User: The target is a bacterial carboxymuconolactone decarboxylase, and the binder is an 82-residue minibinder.

Target sequence: MAIAGTQAARRKPMAENDELRDKALEVMVQLFGGGVKGEAMPARELAPEFFELASTFCFGGFWARPGLDLRSRSLCTVAQLAALGRSDELKIHLQGALNLGVSREELLEVLMQTSQYTGIPAAVAALNAAAEVLAPA

Starting binder: MQLTEEEKKERKKLMEELLDLYKAARYSEDAEEVEEIRRKVDRIYKLLKKYSPDSFFYKLIVYRAAKKEAEERLEKFKKEEQ

Computed backbone of the complex, before any changes:
Amino acid sequence: MAIAGTQAARRKPMAENDELRDKALEVMVQLFGGGVKGEAMPARELAPEFFELASTFCFGGFWARPGLDLRSRSLCTVAQLAALGRSDELKIHLQGALNLGVSREELLEVLMQTSQYTGIPAAVAALNAAAEVLAPA
Amino acid sequence: MQLTEEEKKERKKLMEELLDLYKAARYSEDAEEVEEIRRKVDRIYKLLKKYSPDSFFYKLIVYRAAKKEAEERLEKFKKEEQ
């Protein structure tokens, strides 16, 4: 019985983990290095290792893939979070999109468009949450 | 308290420098250079605290990655000396 594939996977994870971590850090600096107004999320304090791994996997494994640029991925993410009603995560990613150079007007268009397939009440809830990030200074 | 645009630019610059230091620590072959990198990482983190109370988990992740890399490189240099 060949176990070489399992052993090779264990021996490779260090180099693959380094590459994945590097990619994740580069994405996170672009999205969040300009700042995200902190929301106290008790889960991050409770389970920091989980969030470090999840962030590494999410940003290194998917956001860093070359087939779609960061700006487009950010717009998709904003739309998904708005549709799912994930207000805390939406605010974080709205600021992330702004940090990437997406305009306030573009983000409003994304949020308003969600009404077409998620319903107007969900879009209104997303716009209410977004007001905390997109309001004029 | 809202950060000014100047403060936001400084925060972003410090975050980018942390990433550069993380990479520099990985590829340095000079223990003295890595020790200087470790000290710079800690100084940059102290500067980033000026932008509290913005709790920003992602800046902590980048800081911990840079610090860990420098410390691991220094430990490897110690083992190679003996």

Where does the binder sit?

Reply: It covers a helical stretch of the target with exposed hydrophobic residues (L25, M28, V29, F32) and acidic ones (D22, E26), plus the adjoining glycine-rich loop at G33 to G35. The binder's first and third helices supply most of the contacts. All structures here are computed, and every effect on binding is a prediction drawn from them.

User: How does K12R+S55M change binding?

Reply: It leaves predicted binding about as is. Binder R12 keeps the lysine's backbone hydrogen bond to target G33 and adds bonds to the backbone of target Q30 and N99. Binder loop residue 55, which only grazed the target as serine, finds no stable contact as methionine. The starting design stays.

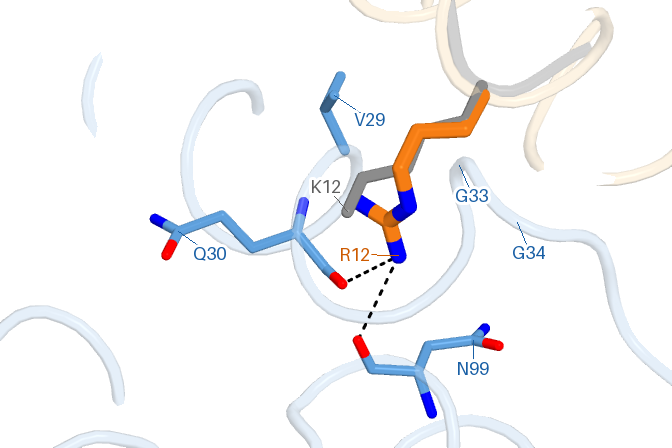
K12R near target Q30, G33 and N99, with the old side chain gray, the new one orange and target residues blue. Only one of the repeated predictions is pictured each time, with dashes for its possible hydrogen bonds; the discussion ignores those that don't recur across predictions.

User: Is the binder worse after L19Q+A65Q?

Reply: Yes, it is predicted to bind far worse, and no reliable pose emerges. Binder L19 in helix 1 lay against target L25, E26 and V29, while A65 in helix 3 met target L25. Polar glutamines probably suit this greasy patch poorly.

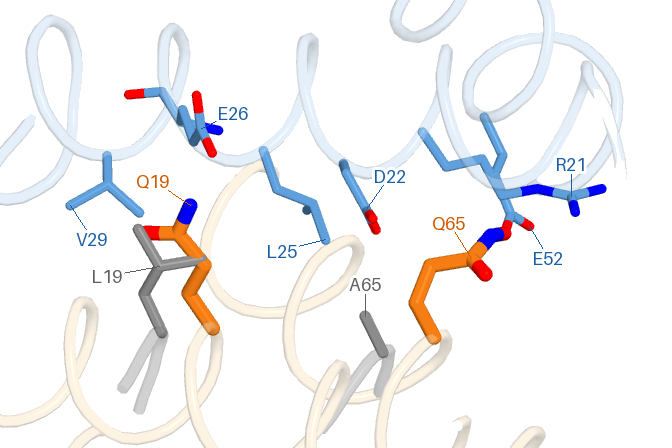
L19Q+A65Q with target L25, E26 and V29.

User: What is the net effect of S55A+K76F?

Reply: A predicted gain, making this the best design so far. Binder A55, like the serine, only brushes the target. In helix 3, K76 had no lasting contact, whereas F76 rests on target A9. Binder E69 and R73 also engage target K12, and R73 bonds to the backbone of target R10. Gripping this early stretch of the target plausibly helps, though neither mutation is tested alone.

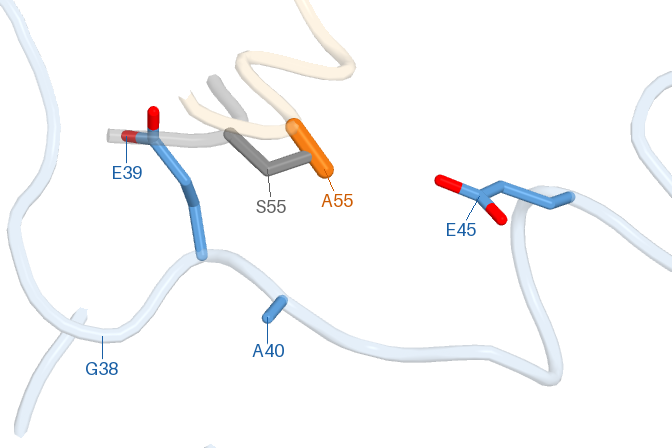
S55A beside target E39 and A40.

User: Where does L3F+S52D land relative to that design?

Reply: Above it in the predictions, so both mutations carry forward. Near the binder's N-terminus, L3 made no steady contact, but F3 lies across target G35, V36 and K37. A flat ring may fit well where glycine leaves backbone exposed. Binder D52 goes from no contact to skimming target V36, and Y58 picks up target F59.

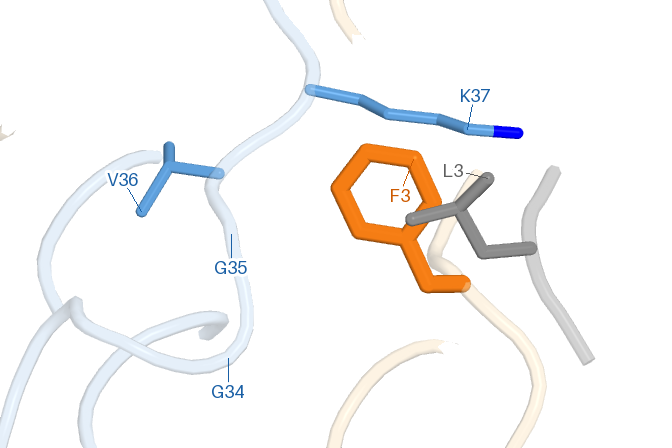
L3F with target G35, V36 and K37, the old binder laid onto the new pose.

User: Does F57Y+E80L hold the target more tightly?

Reply: Seemingly not; its modelled grip loosens greatly, leaving no trustworthy pose. In helix 3, binder F57 sat against target R44 and F51, and E80 formed a salt bridge with target R10. Either the added hydroxyl or the lost charge could matter.

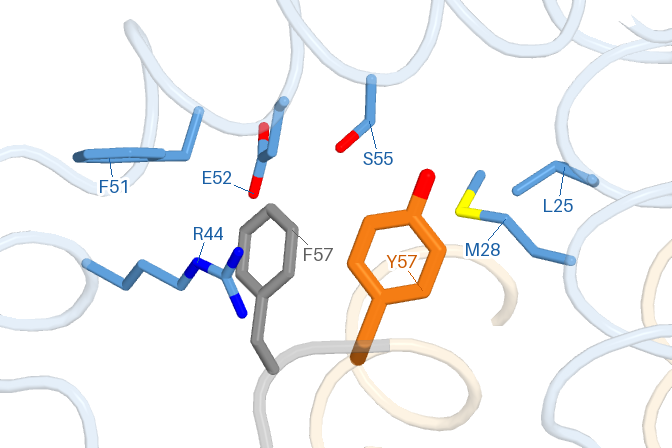
F57Y near target R44 and F51, the variant laid onto the earlier design's pose.

User: Tell me whether F3H+V62L affects binding.

Reply: It seems to: predicted binding weakens. The more polar H3 gives up the phenylalanine's hold on the target loop. In binder helix 3, residue 62 moves from target V29 to L25, while binder M15 loses V29 and A65 loses L25. The larger leucine may disturb its neighbors' fit.

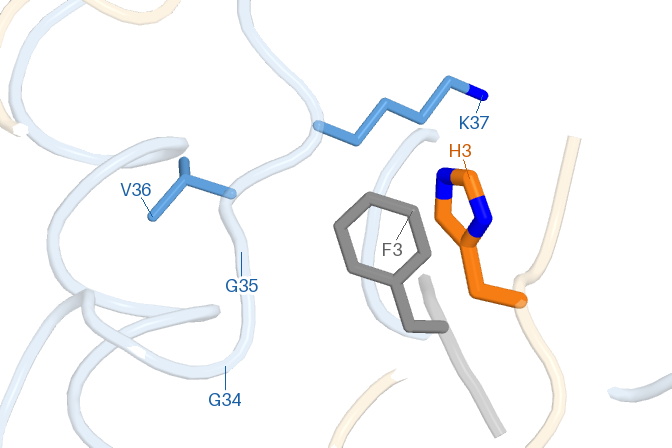
F3H by target G35, V36 and K37.

User: What does F56S+E80A do to binding?

Reply: It boosts predicted binding and becomes the best design so far. Binder loop residue 56 trades packing on target F32 and V36 for a hydrogen bond to target E39. A80 drops the salt bridge to target R10, so that bridge appears dispensable. Meanwhile binder K12 bonds to target Q30, and A55 settles on target M41, perhaps because the smaller serine lets the loop reseat.

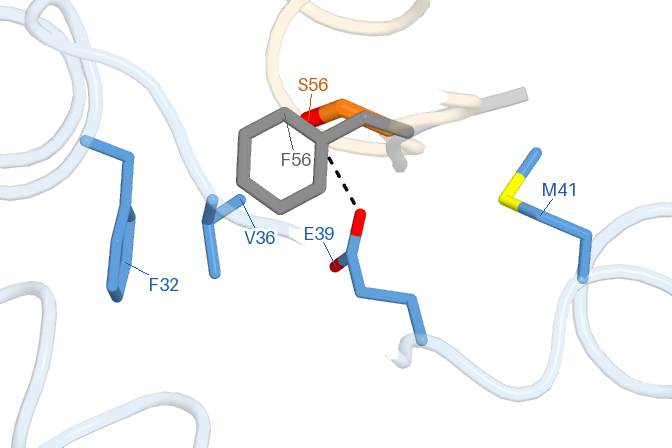
F56S among target F32, V36, E39 and M41.

User: Is V62A+F76N a worse binder than that?

Reply: Yes, far worse by prediction. Binder A62 no longer reaches target V29 and only grazes L25. Binder F76 had come to lie along target R10, R11 and K12, and asparagine loses that contact. Both mutations remove hydrophobic surface, a likely cause.

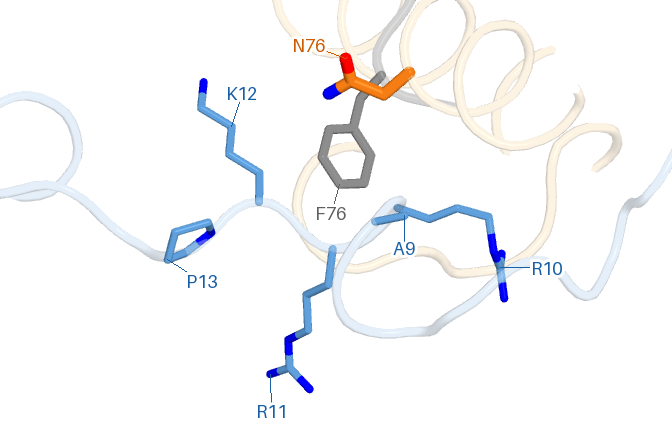
F76N with target R10, R11 and K12.

User: What is the net effect of L19E+A65D?

Reply: A large predicted loss, with no credible pose. Charges replace the binder's nonpolar contacts with target L25 and V29, close to acidic target D22 and E26. Repulsion may contribute, but neutral glutamines also fared badly, so losing hydrophobic contact is the simpler inference.

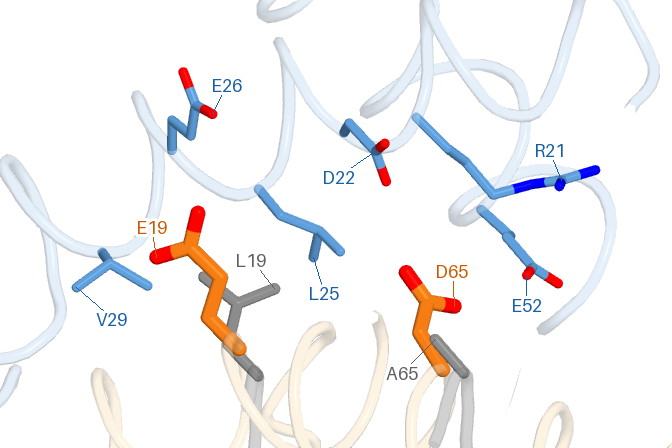
L19E+A65D near target D22, L25, E26 and V29.

User: Where does E7I+I61L land?

Reply: Below the best design so far, as modelled. In helix 1, binder residue 7 loses a faint contact with target G34. In helix 3, L61 meets target M28 and E52 just as isoleucine did. Some packing slips elsewhere, including binder F3 on target V36, but the mutated residues' contacts don't explain the drop.

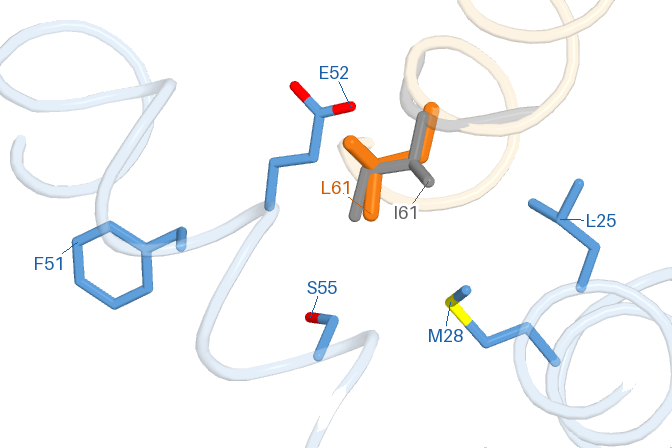
I61L with target M28 and E52.

User: Does F3K+F57V hold on more tightly?

Reply: Seemingly not; its predicted grip is much looser. Binder K3 abandons target G35, V36, K37 and Q95. Binder V57 keeps a backbone hydrogen bond to target E39 and packing on R44, but loses M41, P48 and F51. Valine is probably too short to fill the ring's space.

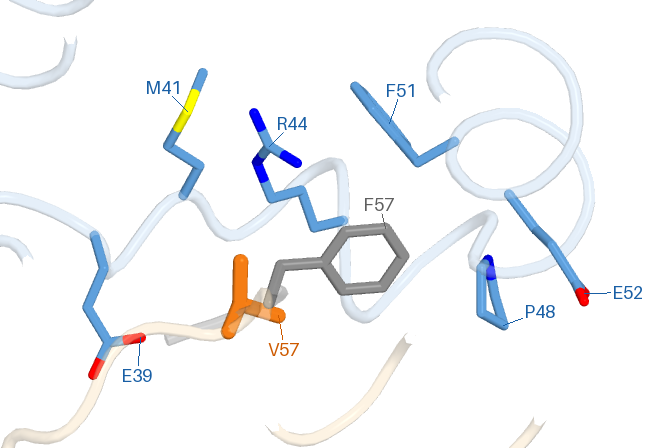
F57V among target M41, R44, P48 and F51.

User: Does E29H+R64M affect binding?

Reply: It appears to: computed binding weakens sharply. Binder loop residue E29 formed a salt bridge with target R11, which the mostly neutral histidine does not replace. Binder R64 in helix 3 only brushed target P48, and methionine loses even that. The missing bridge is the more visible suspect.

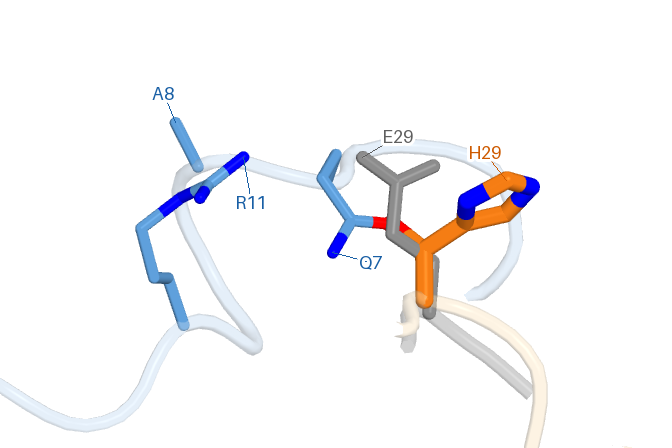
E29H near target Q7, A8 and R11.

User: How does M15Y+R26N change binding?

Reply: It badly erodes predicted binding. In binder helix 1, Y15 keeps target G33 but loses V29, perhaps fitting less well than flexible methionine. Binder N26 gives up arginine's salt bridge to target D22 and its packing on M14 and D18. Relieving the like-charge approach to target R21 apparently does not compensate.

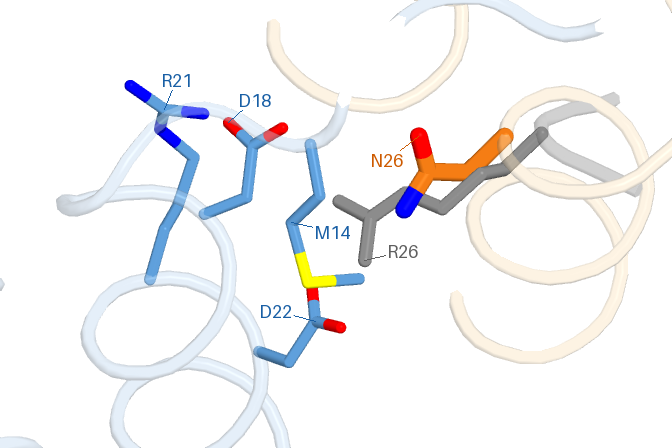
R26N with target M14, D18, R21 and D22.

User: Is the binder worse after K12R+Y58F?

Reply: Yes, it is expected to bind worse. Binder R12 bonds to the backbone of target V29 instead of to Q30. In helix 3, binder F58 keeps target M28, F32 and F59 but exchanges E39 for I92. The earlier K12R variant came out level, which might implicate the lost hydroxyl, but that design had no lysine bond to target Q30 to lose.

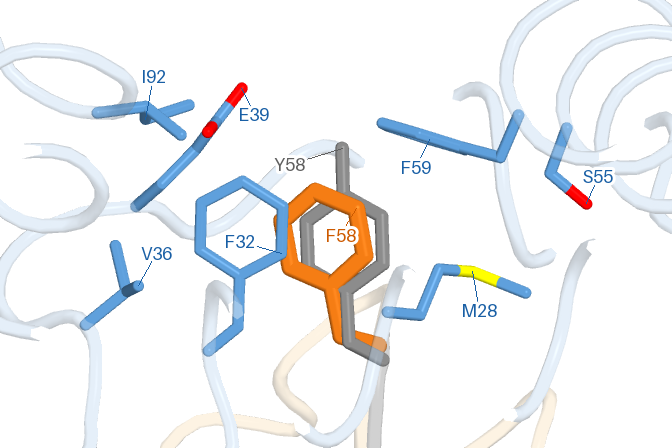
Y58F among target M28, F32, E39, F59 and I92.

User: What is the net effect of F3N+F57Y?

Reply: A net loss in predicted binding. Binder N3 leaves the target loop, as histidine and lysine did. Binder Y57 retains target R44 and F51 but loses M41, P48 and the backbone bond to E39. Tyrosine can therefore sit here, though apparently less snugly than phenylalanine.

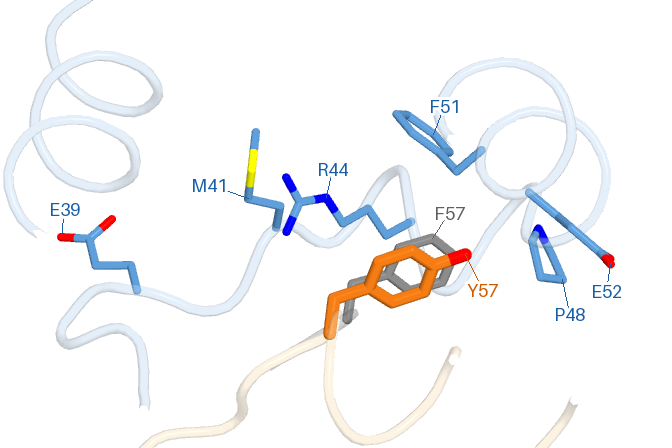
F57Y with target E39, M41, R44, P48 and F51.

User: Where does K12T+D54P land?

Reply: Far below the best design so far, by prediction. Binder T12 keeps the backbone bond to target G33 and adds one to G34, but loses Q30. In the binder loop, P54 drops aspartate's contact with target K37. Proline may also reshape that loop, since binder A55 and F57 lose packing nearby.

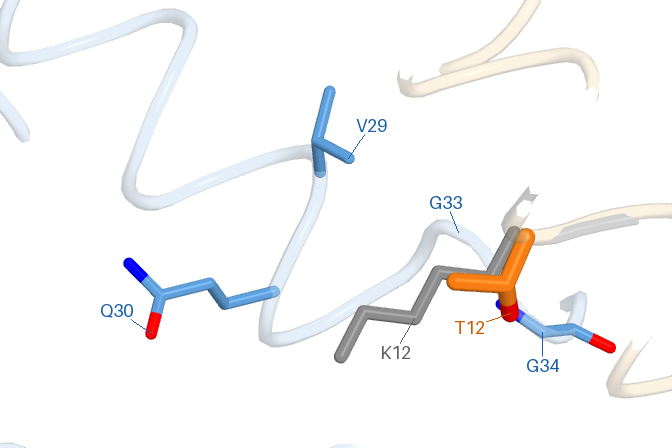
K12T beside target Q30, G33 and G34.

User: Does R64L+F77Q hold on more tightly?

Reply: Seemingly not; the modelled grip loosens considerably. Binder residue 64 skims target P48 either way, while Q77 in helix 3 loses the ring's packing on target R10. That may be the cost, although both variants replacing binder R64 fare poorly, so it could matter in ways the contacts miss.

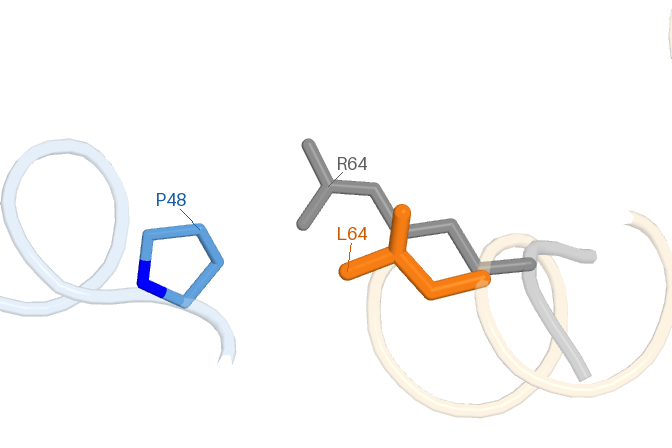
R64L beside target P48.

User: Tell me whether E7D+E29N affects binding.

Reply: It seems to: predicted binding falls. Binder D7 loses the light touch on target G34, and N29, like histidine, loses the salt bridge to target R11. Binder K12 also releases target Q30, and A55 releases M41, but those losses recur with unrelated mutations and say little about the cause.

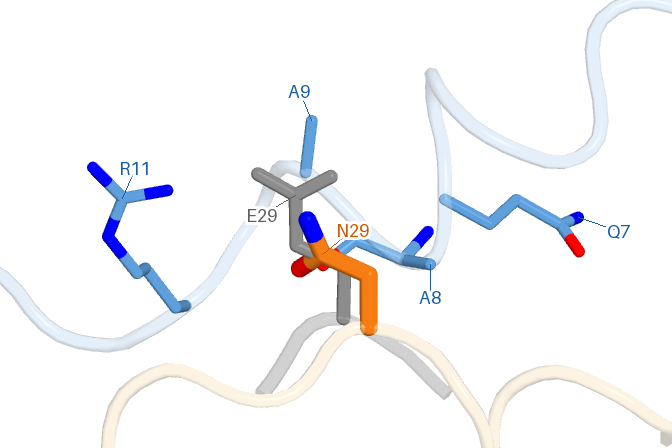
E29N near target A8, A9 and R11.

User: What does M15R+L19M do?

Reply: It strongly erodes predicted binding, and the pose shifts. Binder R15 only grazes target V29 and G33, where methionine packed. Binder M19 keeps target L25 and E26 but misses V29, and F3 comes off target G35 and V36. Uncovering target V29 plausibly unseats helix 1.

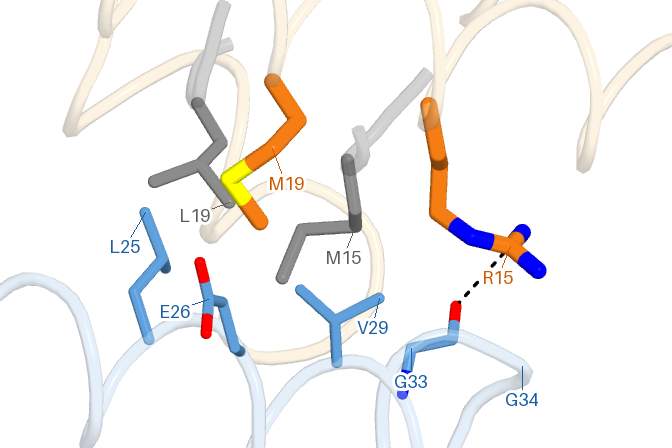
M15R+L19M with target L25, E26, V29 and G33.

User: Which design is best overall?

Reply: The one carrying L3F+S52D+S55A+F56S+K76F+E80A. It is predicted to bind far better than the start, with a confidently modelled interface.

Final binder: MQFTEEEKKERKKLMEELLDLYKAARYSEDAEEVEEIRRKVDRIYKLLKKYDPDASFYKLIVYRAAKKEAEERLEFFKKAEQ

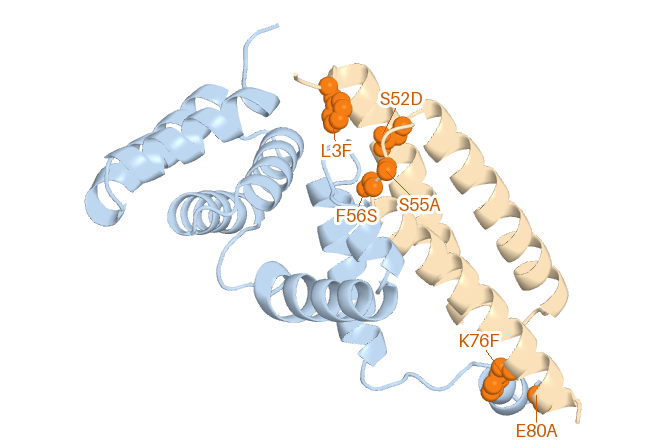
The final complex, with the target pale blue, the binder pale orange and side chains that differ from the start as orange spheres.

User: What does this target want from a binder?

Reply: The predictions favor a nonpolar center, with binder M15, L19, I61, V62 and A65 covering target L25, M28 and V29. Around it they favor aromatic rings: binder F3 on the glycine-rich loop, F57 against target M41, R44, P48 and F51, Y58 on target M28 and F32, and F76 and F77 along target R10 to K12.

At the edges, they favor small binder residues at 55 and 56, with serine bonding to target E39, and matched polar partners: binder K12 with target Q30, binder K23 and R26 with target E26 and D22, and binder E29 with target R11.

They disfavor polar or charged side chains in the center, replacing the rings at 3, 57, 76 and 77, and removing the charges at 26 and 29. Even conservative swaps in the center appear in weaker variants. Because the mutations come in pairs, each single-position preference remains an inference.